Editing an antibody Fv against tail completion protein gp17

The target is tail completion protein gp17 from Wohlfahrtiimonas chitiniclastica: MNQLIFNLFYQDDELKKLLTHKGMPQIFSGGLAPLDGALPYVTWQIISKVPTQTMGNQTKNNRSRIQFDIYSSDERQALQIQKLFNQRLERIGYVLRSAGPMREPETKHYRISQDVSFITGDLYE

The starting Fv, with VH and VL each numbered sequentially: VH: QVQLVQSGAEVKKPGASVKVSCKAFGYTSTFQLTHWVRQAPGQGLEWVGWINLDNGGTRYAQKFQGRVTMTRDTSISTAYMELSRLRSDDTAVYYCARWENILVVALDSWGQGTMVTVSS VL: DIQMTQSPSSVSASVGDRVTIACQASQYISSDVNWYQQRPGKAPQLLIYKASSLQSGVPSRFSGSGSGTDFTLTINSLQPEDFATYYCQQSLTLPFTFGGGTKLEIK

Backbone model:
């Protein structure tokens, strides 16, 4: 999953420009990424994996539902990251839901939350 | 090591519809988008759209929106592309294609092509 | 839509020659370019992906380079089987678009 996310989204030059801080990728697994206040950043979390059924009860593929959260101190930048992300996503899947930008009460940062769906192989070996 | 086999050539009159099939054989990829690309005689390649064989989701090039319908039958590993209201400039070879490695956004497996001729 | 402009439209060359084919995008596309070979009467075949990565099973005499808007495909030491039409394709955003093709003919 991490290699897939990096290859499809972080390796995009426009997204890489926005999501690199001091040479480090600002895209993290696990729903939350504790950072030294660096913005913007994105987190991703697998919400569900549903095996795709075939005749004969053999399953070689999964439909993955993944939550992406975009964080920025700048609402326009959050929307820019969302736009670039969705343009790359539509090559392989689609957005199931989107919420935001919403301003986090404690940090005053903007967050966009999206659930996305695309088919993946069994990447857990 | 997937093989894509398409239906045979079609001759149609303007205003008709055509439905081309693409059947996958062998061990298929972990990635189930089937793309359609066409090539007019002596000309370059043009992307038509894709279908997700698992859930039937589609994306079409705007040029074909409203005239193209992509469907699938997962029980026989087959994708279909139907193009309606045919006109002479729809004469082309229609290819189905996939990318088998999801880490690579590139069409690495192609069907043999289906010639569709639209003539009055 | 992103337009891909390919040059030359044709080239005549001999076995053993080196050939370079150029492709230019109408806007910035990073390294999201693929190259395909199409032999007469056959479907296209992937040669190069992500501007410079060689597809499995493709001979090392093929190479790709470039970033941004300007890309090249180079064929070193042409072989008889290399006489075909070559297409670049951007894969950054939908709709995917292809160059007009470069026909490589034997001299």

All structures and effects here come from computer predictions of the binding interface, and none is measured.

Problem: The first candidate changes VH Trp99 to Phe in CDR-H3, where the tryptophan rests against target Arg91 and Ile92. How does binding shift, if at all?

Solution: Predicted binding shifts upward, making this candidate the reference, the design to beat and build on. The pose adjusts, and Phe99 keeps only the Ile92 contact. A smaller ring may let the Fv settle more comfortably.

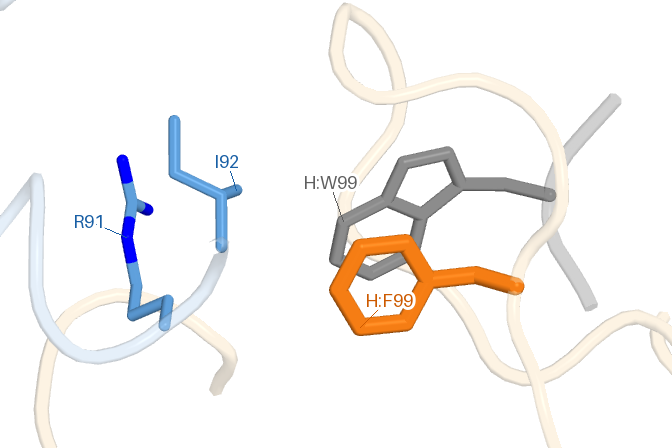
VH Trp99 to Phe beside Arg91 and Ile92, with the old side chain gray, the new one orange and these target residues blue. Dashes in these pictures mark polar contacts in a single prediction; some don't hold up in repeat predictions, and the text doesn't count them.

Problem: This candidate combines VH Thr30 to Ile, VH Asn101 to Tyr and VL Ser91 to Tyr. Thr30 grazes target Asn61 and Ile119 through Gly121, Asn101 brushes target Leu123, and Ser91 makes a backbone hydrogen bond to target Arg91. Would the Fv lose grip?

Solution: Yes, its predicted grip loosens sharply, and the reference stands. No reliable pose emerges. Tyrosine at VL 91 might crowd Arg91, but no edit can be blamed individually.

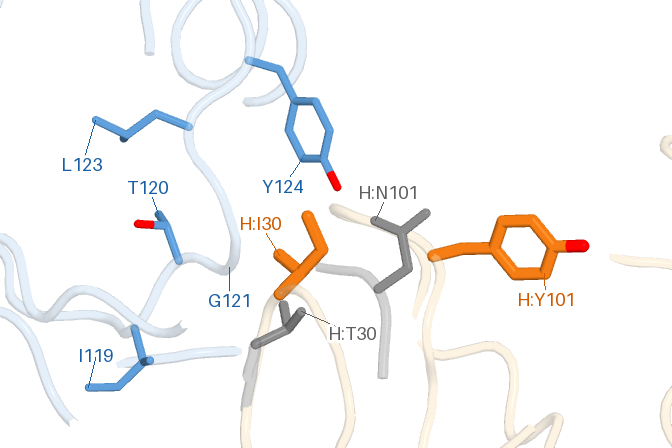
VH Thr30 to Ile and Asn101 to Tyr, with target Ile119, Thr120, Gly121, Leu123 and Tyr124.

Problem: VH Ile102, in CDR-H3, sits against target Leu4 and Ile92. How does Ile102 to Tyr look for binding?

Solution: Poor: modelled binding deteriorates, and isoleucine stays. Tyrosine keeps both partners and reaches target Thr120, but the pose moves. VL Leu92 gains a backbone hydrogen bond to target Arg91, while VH Phe31 and Asp54 lose target Ile92 and Ile119, respectively. The ring's shape probably suits this hydrophobic patch less well.

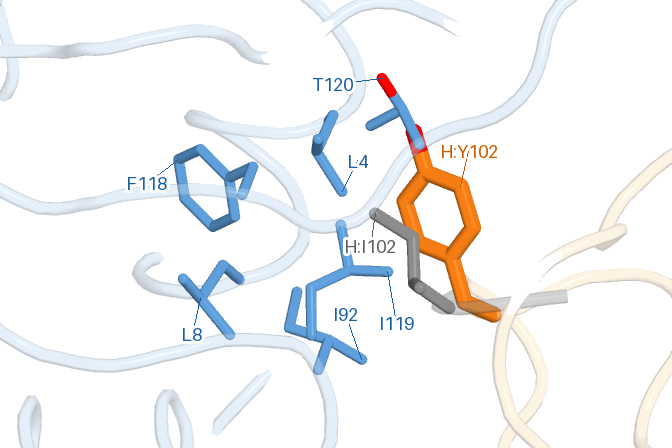
VH Ile102 to Tyr, with target Leu4, Leu8, Ile92 and Thr120.

Problem: VH Asn55, in CDR-H2, leans on target Tyr94. Is Asn55 to Asp positive, negative or null for affinity?

Solution: Positive, by prediction, and this becomes the reference. Asp55 lies against target Arg63 and Tyr94, forming a salt bridge with the first and a hydrogen bond with the second. VH Asn52 also engages Tyr94, though VL Tyr28 stops resting on target Asp13. The likely benefit is a complementary charge with almost no change in size.

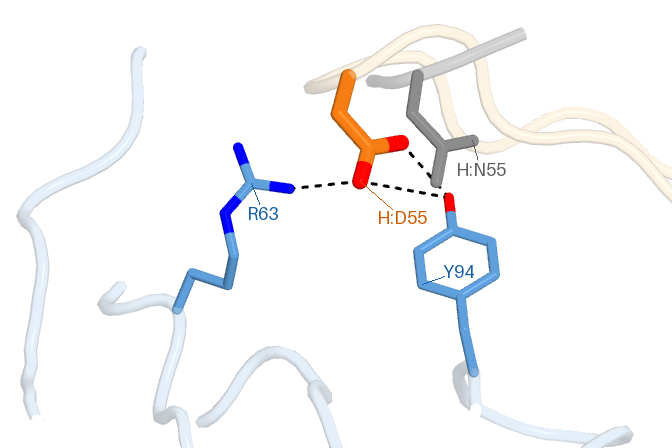
VH Asn55 to Asp, with target Arg63 and Tyr94.

Problem: VH Ile102 now touches target Leu4, Leu8 and Ile92. With Ile102 to Leu, does the Fv hold on as well as before?

Solution: No, it is predicted to hold less well, so the edit is dropped. Both Leu102 and neighboring VH Leu103 lose Leu8, although VH Thr30 picks up target Tyr124 and VL Tyr28 regains target Asp13. Leucine is similarly greasy but branches farther from the backbone, which suggests that shape matters here.

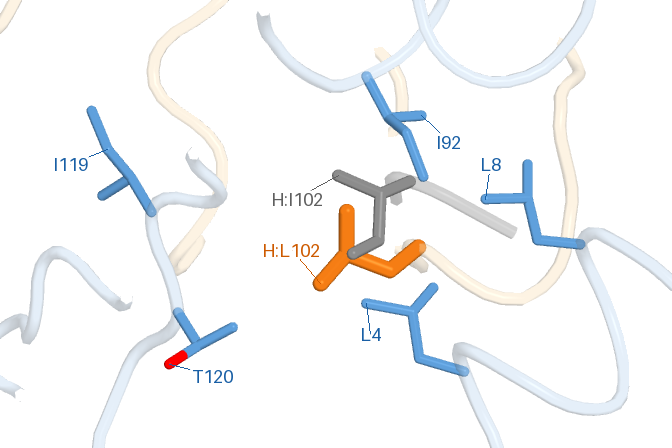
VH Ile102 to Leu, with target Leu4, Leu8 and Ile92.

Problem: VH Gly57, in CDR-H2, only skims target Tyr94. Does Gly57 to Pro move binding either way?

Solution: Computed binding hardly moves, and the reference is unchanged. Proline's ring settles against Tyr94, but VH Asn52 loses its hold on that residue. The gain and loss may cancel.

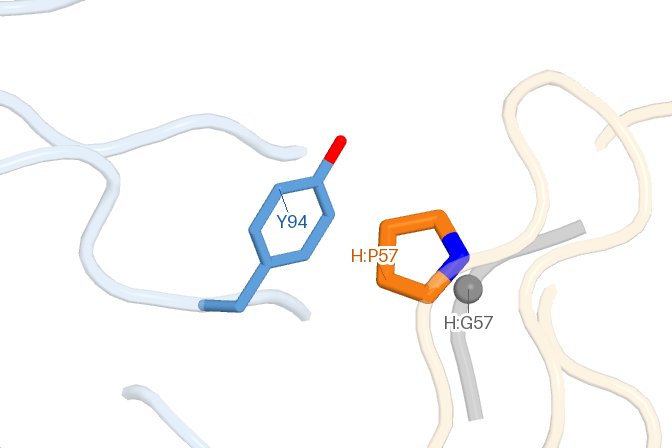
VH Gly57 to Pro, with target Tyr94.

Problem: VH Asn52, also in CDR-H2, touches target Tyr94 and hydrogen bonds to it. Would Asn52 to Asp cost the Fv any grip?

Solution: No, its modelled grip tightens, and the edit is kept. Asp52 trades Tyr94 for a salt bridge with target Arg63, and VH Asp54 now presses against that arginine too. A cluster of short acidic side chains seems to suit its positive charge.

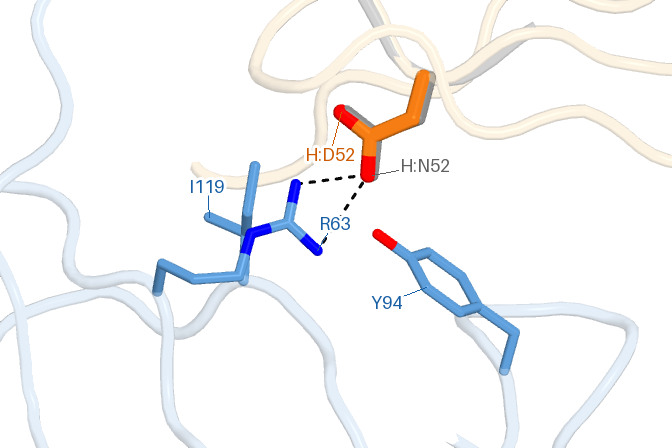
VH Asn52 to Asp, with target Arg63, Tyr94 and Ile119.

Problem: VH Phe99 rests on target Ile92. What is the outlook for Phe99 to Tyr?

Solution: Unremarkable, with predicted binding about the same, so the reference keeps phenylalanine. Tyrosine retains Ile92 and adds a hydrogen bond to the backbone of target Arg91. That bond may only repay the cost of taking the hydroxyl out of water.

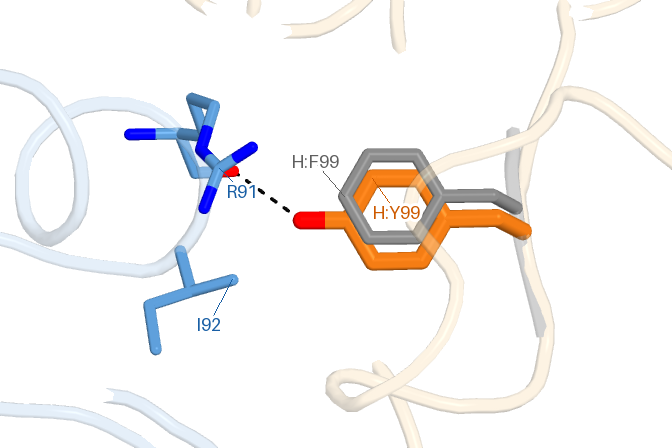
VH Phe99 to Tyr, with target Arg91 and Ile92.

Problem: VH Arg59, in CDR-H2, makes only glancing contact with target Glu90, Tyr94 and Val95. Does Arg59 to Leu rate as positive, negative or null?

Solution: Strongly negative for predicted affinity, and arginine stays. The Fv adopts a different pose, with Leu59 just brushing target Gln45. The positive charge may help orient the binder near Glu90, even with little direct contact.

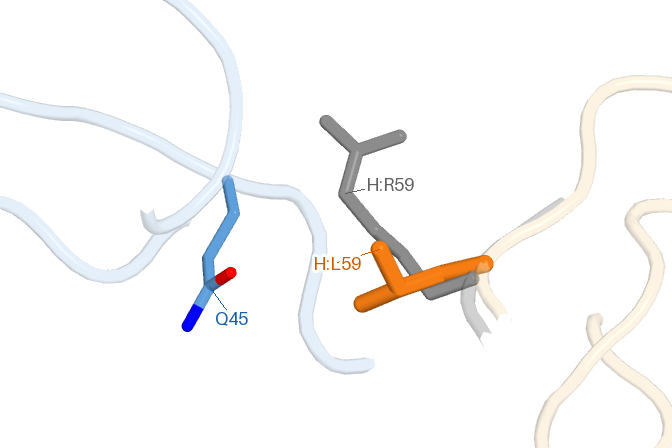
VH Arg59 to Leu, with target Gln45 and the old binder laid onto the new pose.

Problem: This candidate joins VH Phe31 to Asp, Gly57 to Pro and Phe99 to Tyr. Phe31, in CDR-H1, has no stable partner, Gly57 skims target Tyr94, and Phe99 touches target Ile92. Does the Fv still hold on as well?

Solution: Yes, and better in the prediction, so all three edits enter the reference. Pro57 lies against Tyr94, Tyr99 hydrogen bonds to the backbone of target Arg91, and Asp31 finds no lasting contact. The edits at 57 and 99 were each neutral earlier, but Asp31 is never tested alone, so the gain could come from it or from the combination.

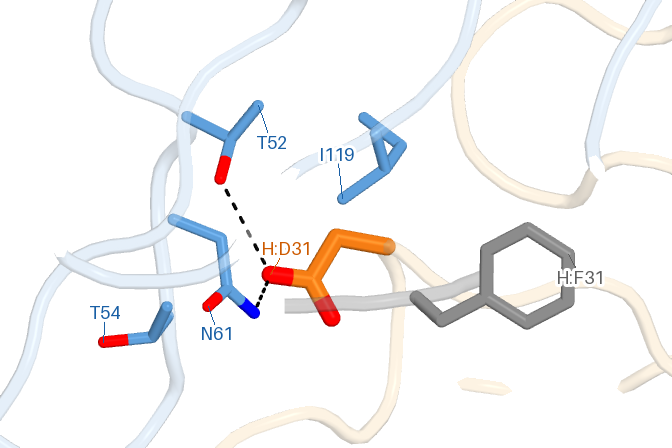
VH Phe31 to Asp, with target Thr52, Thr54, Asn61 and Ile119 and the old binder laid onto the new pose.

Problem: Next come VH Trp50 to His, VH Tyr99 to Leu and VL Leu92 to Met. Trp50 and Tyr99 hydrogen bond to the target backbone at Glu90 and Arg91, respectively, while Leu92 touches target Arg88. How does this candidate look?

Solution: Poor: computed binding weakens, and the reference stands. Met92 keeps Arg88 and adds target Glu14, but His50 and Leu99 merely graze their partners. Losing the aromatic bulk and backbone bonds plausibly hurts, though the edits cannot be separated.

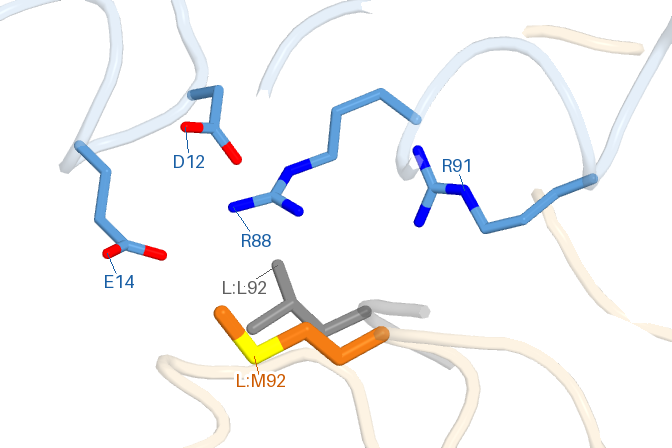
VL Leu92 to Met, with target Asp12, Glu14, Arg88 and Arg91.

Problem: VH Asp55 engages target Arg63 and Tyr94, VH Pro57 rests on Tyr94, and VH Tyr99 bonds to the backbone of target Arg91. How does binding respond to Asp55 to Asn, Pro57 to Gly and Tyr99 to Ile together?

Solution: Predicted binding falls steeply, and the edits are discarded. Asn55 keeps the Tyr94 hydrogen bond without the salt bridge, Gly57 loses contact, and Ile99 scarcely reaches Arg91. VH Asp54 also slips off Arg63, and VH Ile102 and Leu103 off target Leu8. Weakening both loops at once may explain the size of the drop.

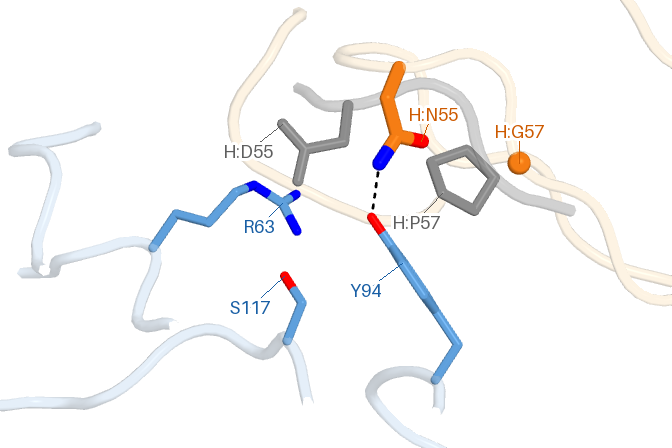
VH Asp55 to Asn and Pro57 to Gly, with target Arg63, Tyr94 and Ser117.

Problem: VH Asp52 forms a salt bridge with target Arg63. Would Asp52 to Glu loosen the grip?

Solution: Yes, the modelled grip loosens, so aspartate stays. The bridge survives and VH Tyr27 gains target Lys60, but VH Asp55 loses target Tyr94 and VH Ile102 loses target Leu8. The longer side chain probably nudges the surrounding interface out of place.

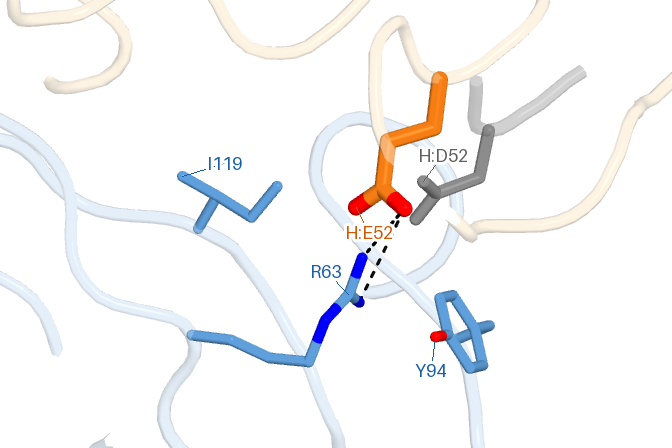
VH Asp52 to Glu, with target Arg63, Tyr94 and Ile119.

Problem: VH Asp52 to Leu replaces the same partner of target Arg63. Is that positive, negative or null for affinity?

Solution: Negative, by prediction, and the reference holds. Leu52 nestles against target Tyr94 and Ile119, but the salt bridge disappears and VH Ile102 again loses target Leu8. Hydrophobic contact apparently cannot replace a well-placed charge here.

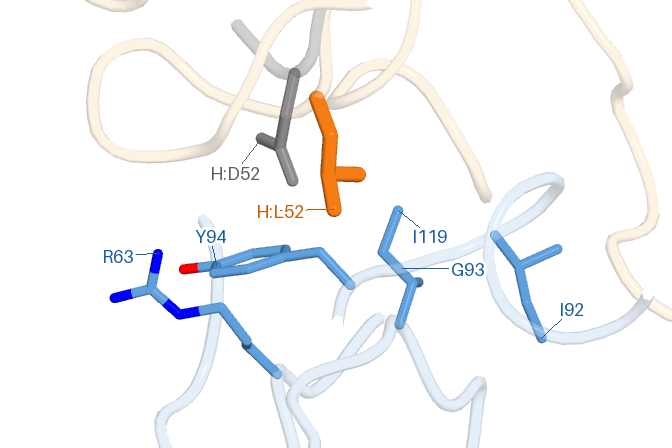
VH Asp52 to Leu, with target Arg63, Tyr94 and Ile119.

Problem: VH Leu107, in CDR-H3, has no consistent contact with the target. With Leu107 to Phe, does the Fv hold on as well?

Solution: Yes, it is predicted to hold better, and this becomes the reference. Phe107 has no steady partner either, so direct contacts do not explain the gain. VL Ser30 stops pressing on target Asp13, and VL Asp32 no longer sits close to the like-charged target Asp12. An indirect easing of repulsion is one possibility.

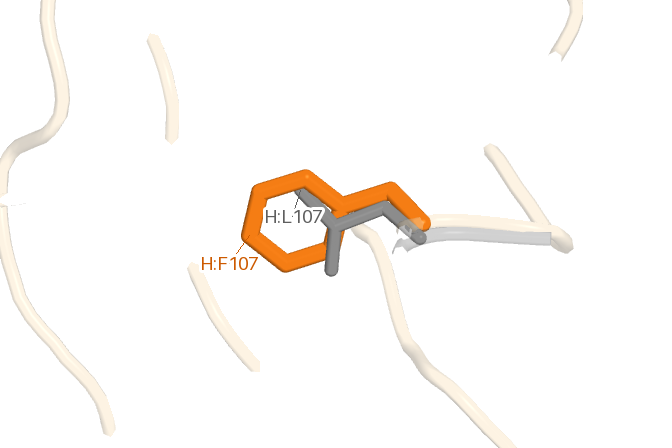
VH Leu107 to Phe, with no target residue near enough to draw.

That candidate is the best overall, with a confidently modelled interface and far better predicted binding than the start. Its edits are all in VH: Phe31 to Asp, Asn52 to Asp, Asn55 to Asp, Gly57 to Pro, Trp99 to Tyr and Leu107 to Phe.

Its sequence: VH: QVQLVQSGAEVKKPGASVKVSCKAFGYTSTDQLTHWVRQAPGQGLEWVGWIDLDDGPTRYAQKFQGRVTMTRDTSISTAYMELSRLRSDDTAVYYCARYENILVVAFDSWGQGTMVTVSS VL: DIQMTQSPSSVSASVGDRVTIACQASQYISSDVNWYQQRPGKAPQLLIYKASSLQSGVPSRFSGSGSGTDFTLTINSLQPEDFATYYCQQSLTLPFTFGGGTKLEIK

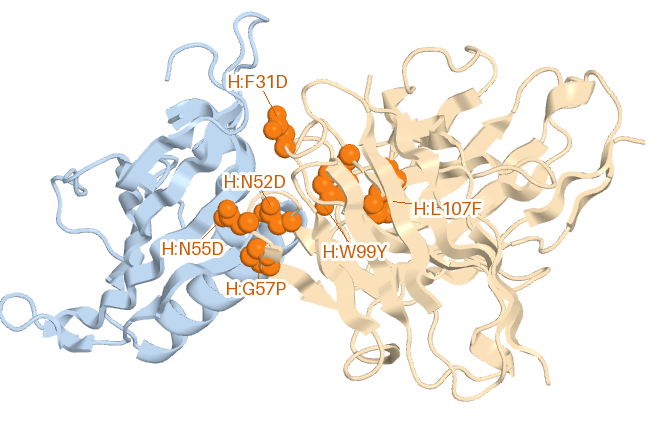
The whole final complex, with the target pale blue, the binder pale orange and side chains that differ from the start as orange spheres.

The predictions favor short acidic side chains at VH 52, 54 and 55 around target Arg63, with VH Trp50, Asp55 and Pro57 against target Tyr94. In the final model, VH Arg59 forms a salt bridge with target Glu90, and VH Asp31 hydrogen bonds to target Thr52 and Asn61.

In CDR-H3, they favor Phe or Tyr at 99, Phe at 107, and Ile at 102, which joins Leu103 on the hydrophobic patch around target Leu4 and Leu8. The unchanged VL Ser91, Leu92, Leu94 and Phe96 cover target Arg88, Glu90 and Arg91. The predictions discourage Trp at VH 99, Tyr or Leu at VH 102, Glu or Leu at VH 52, and especially Leu at VH 59.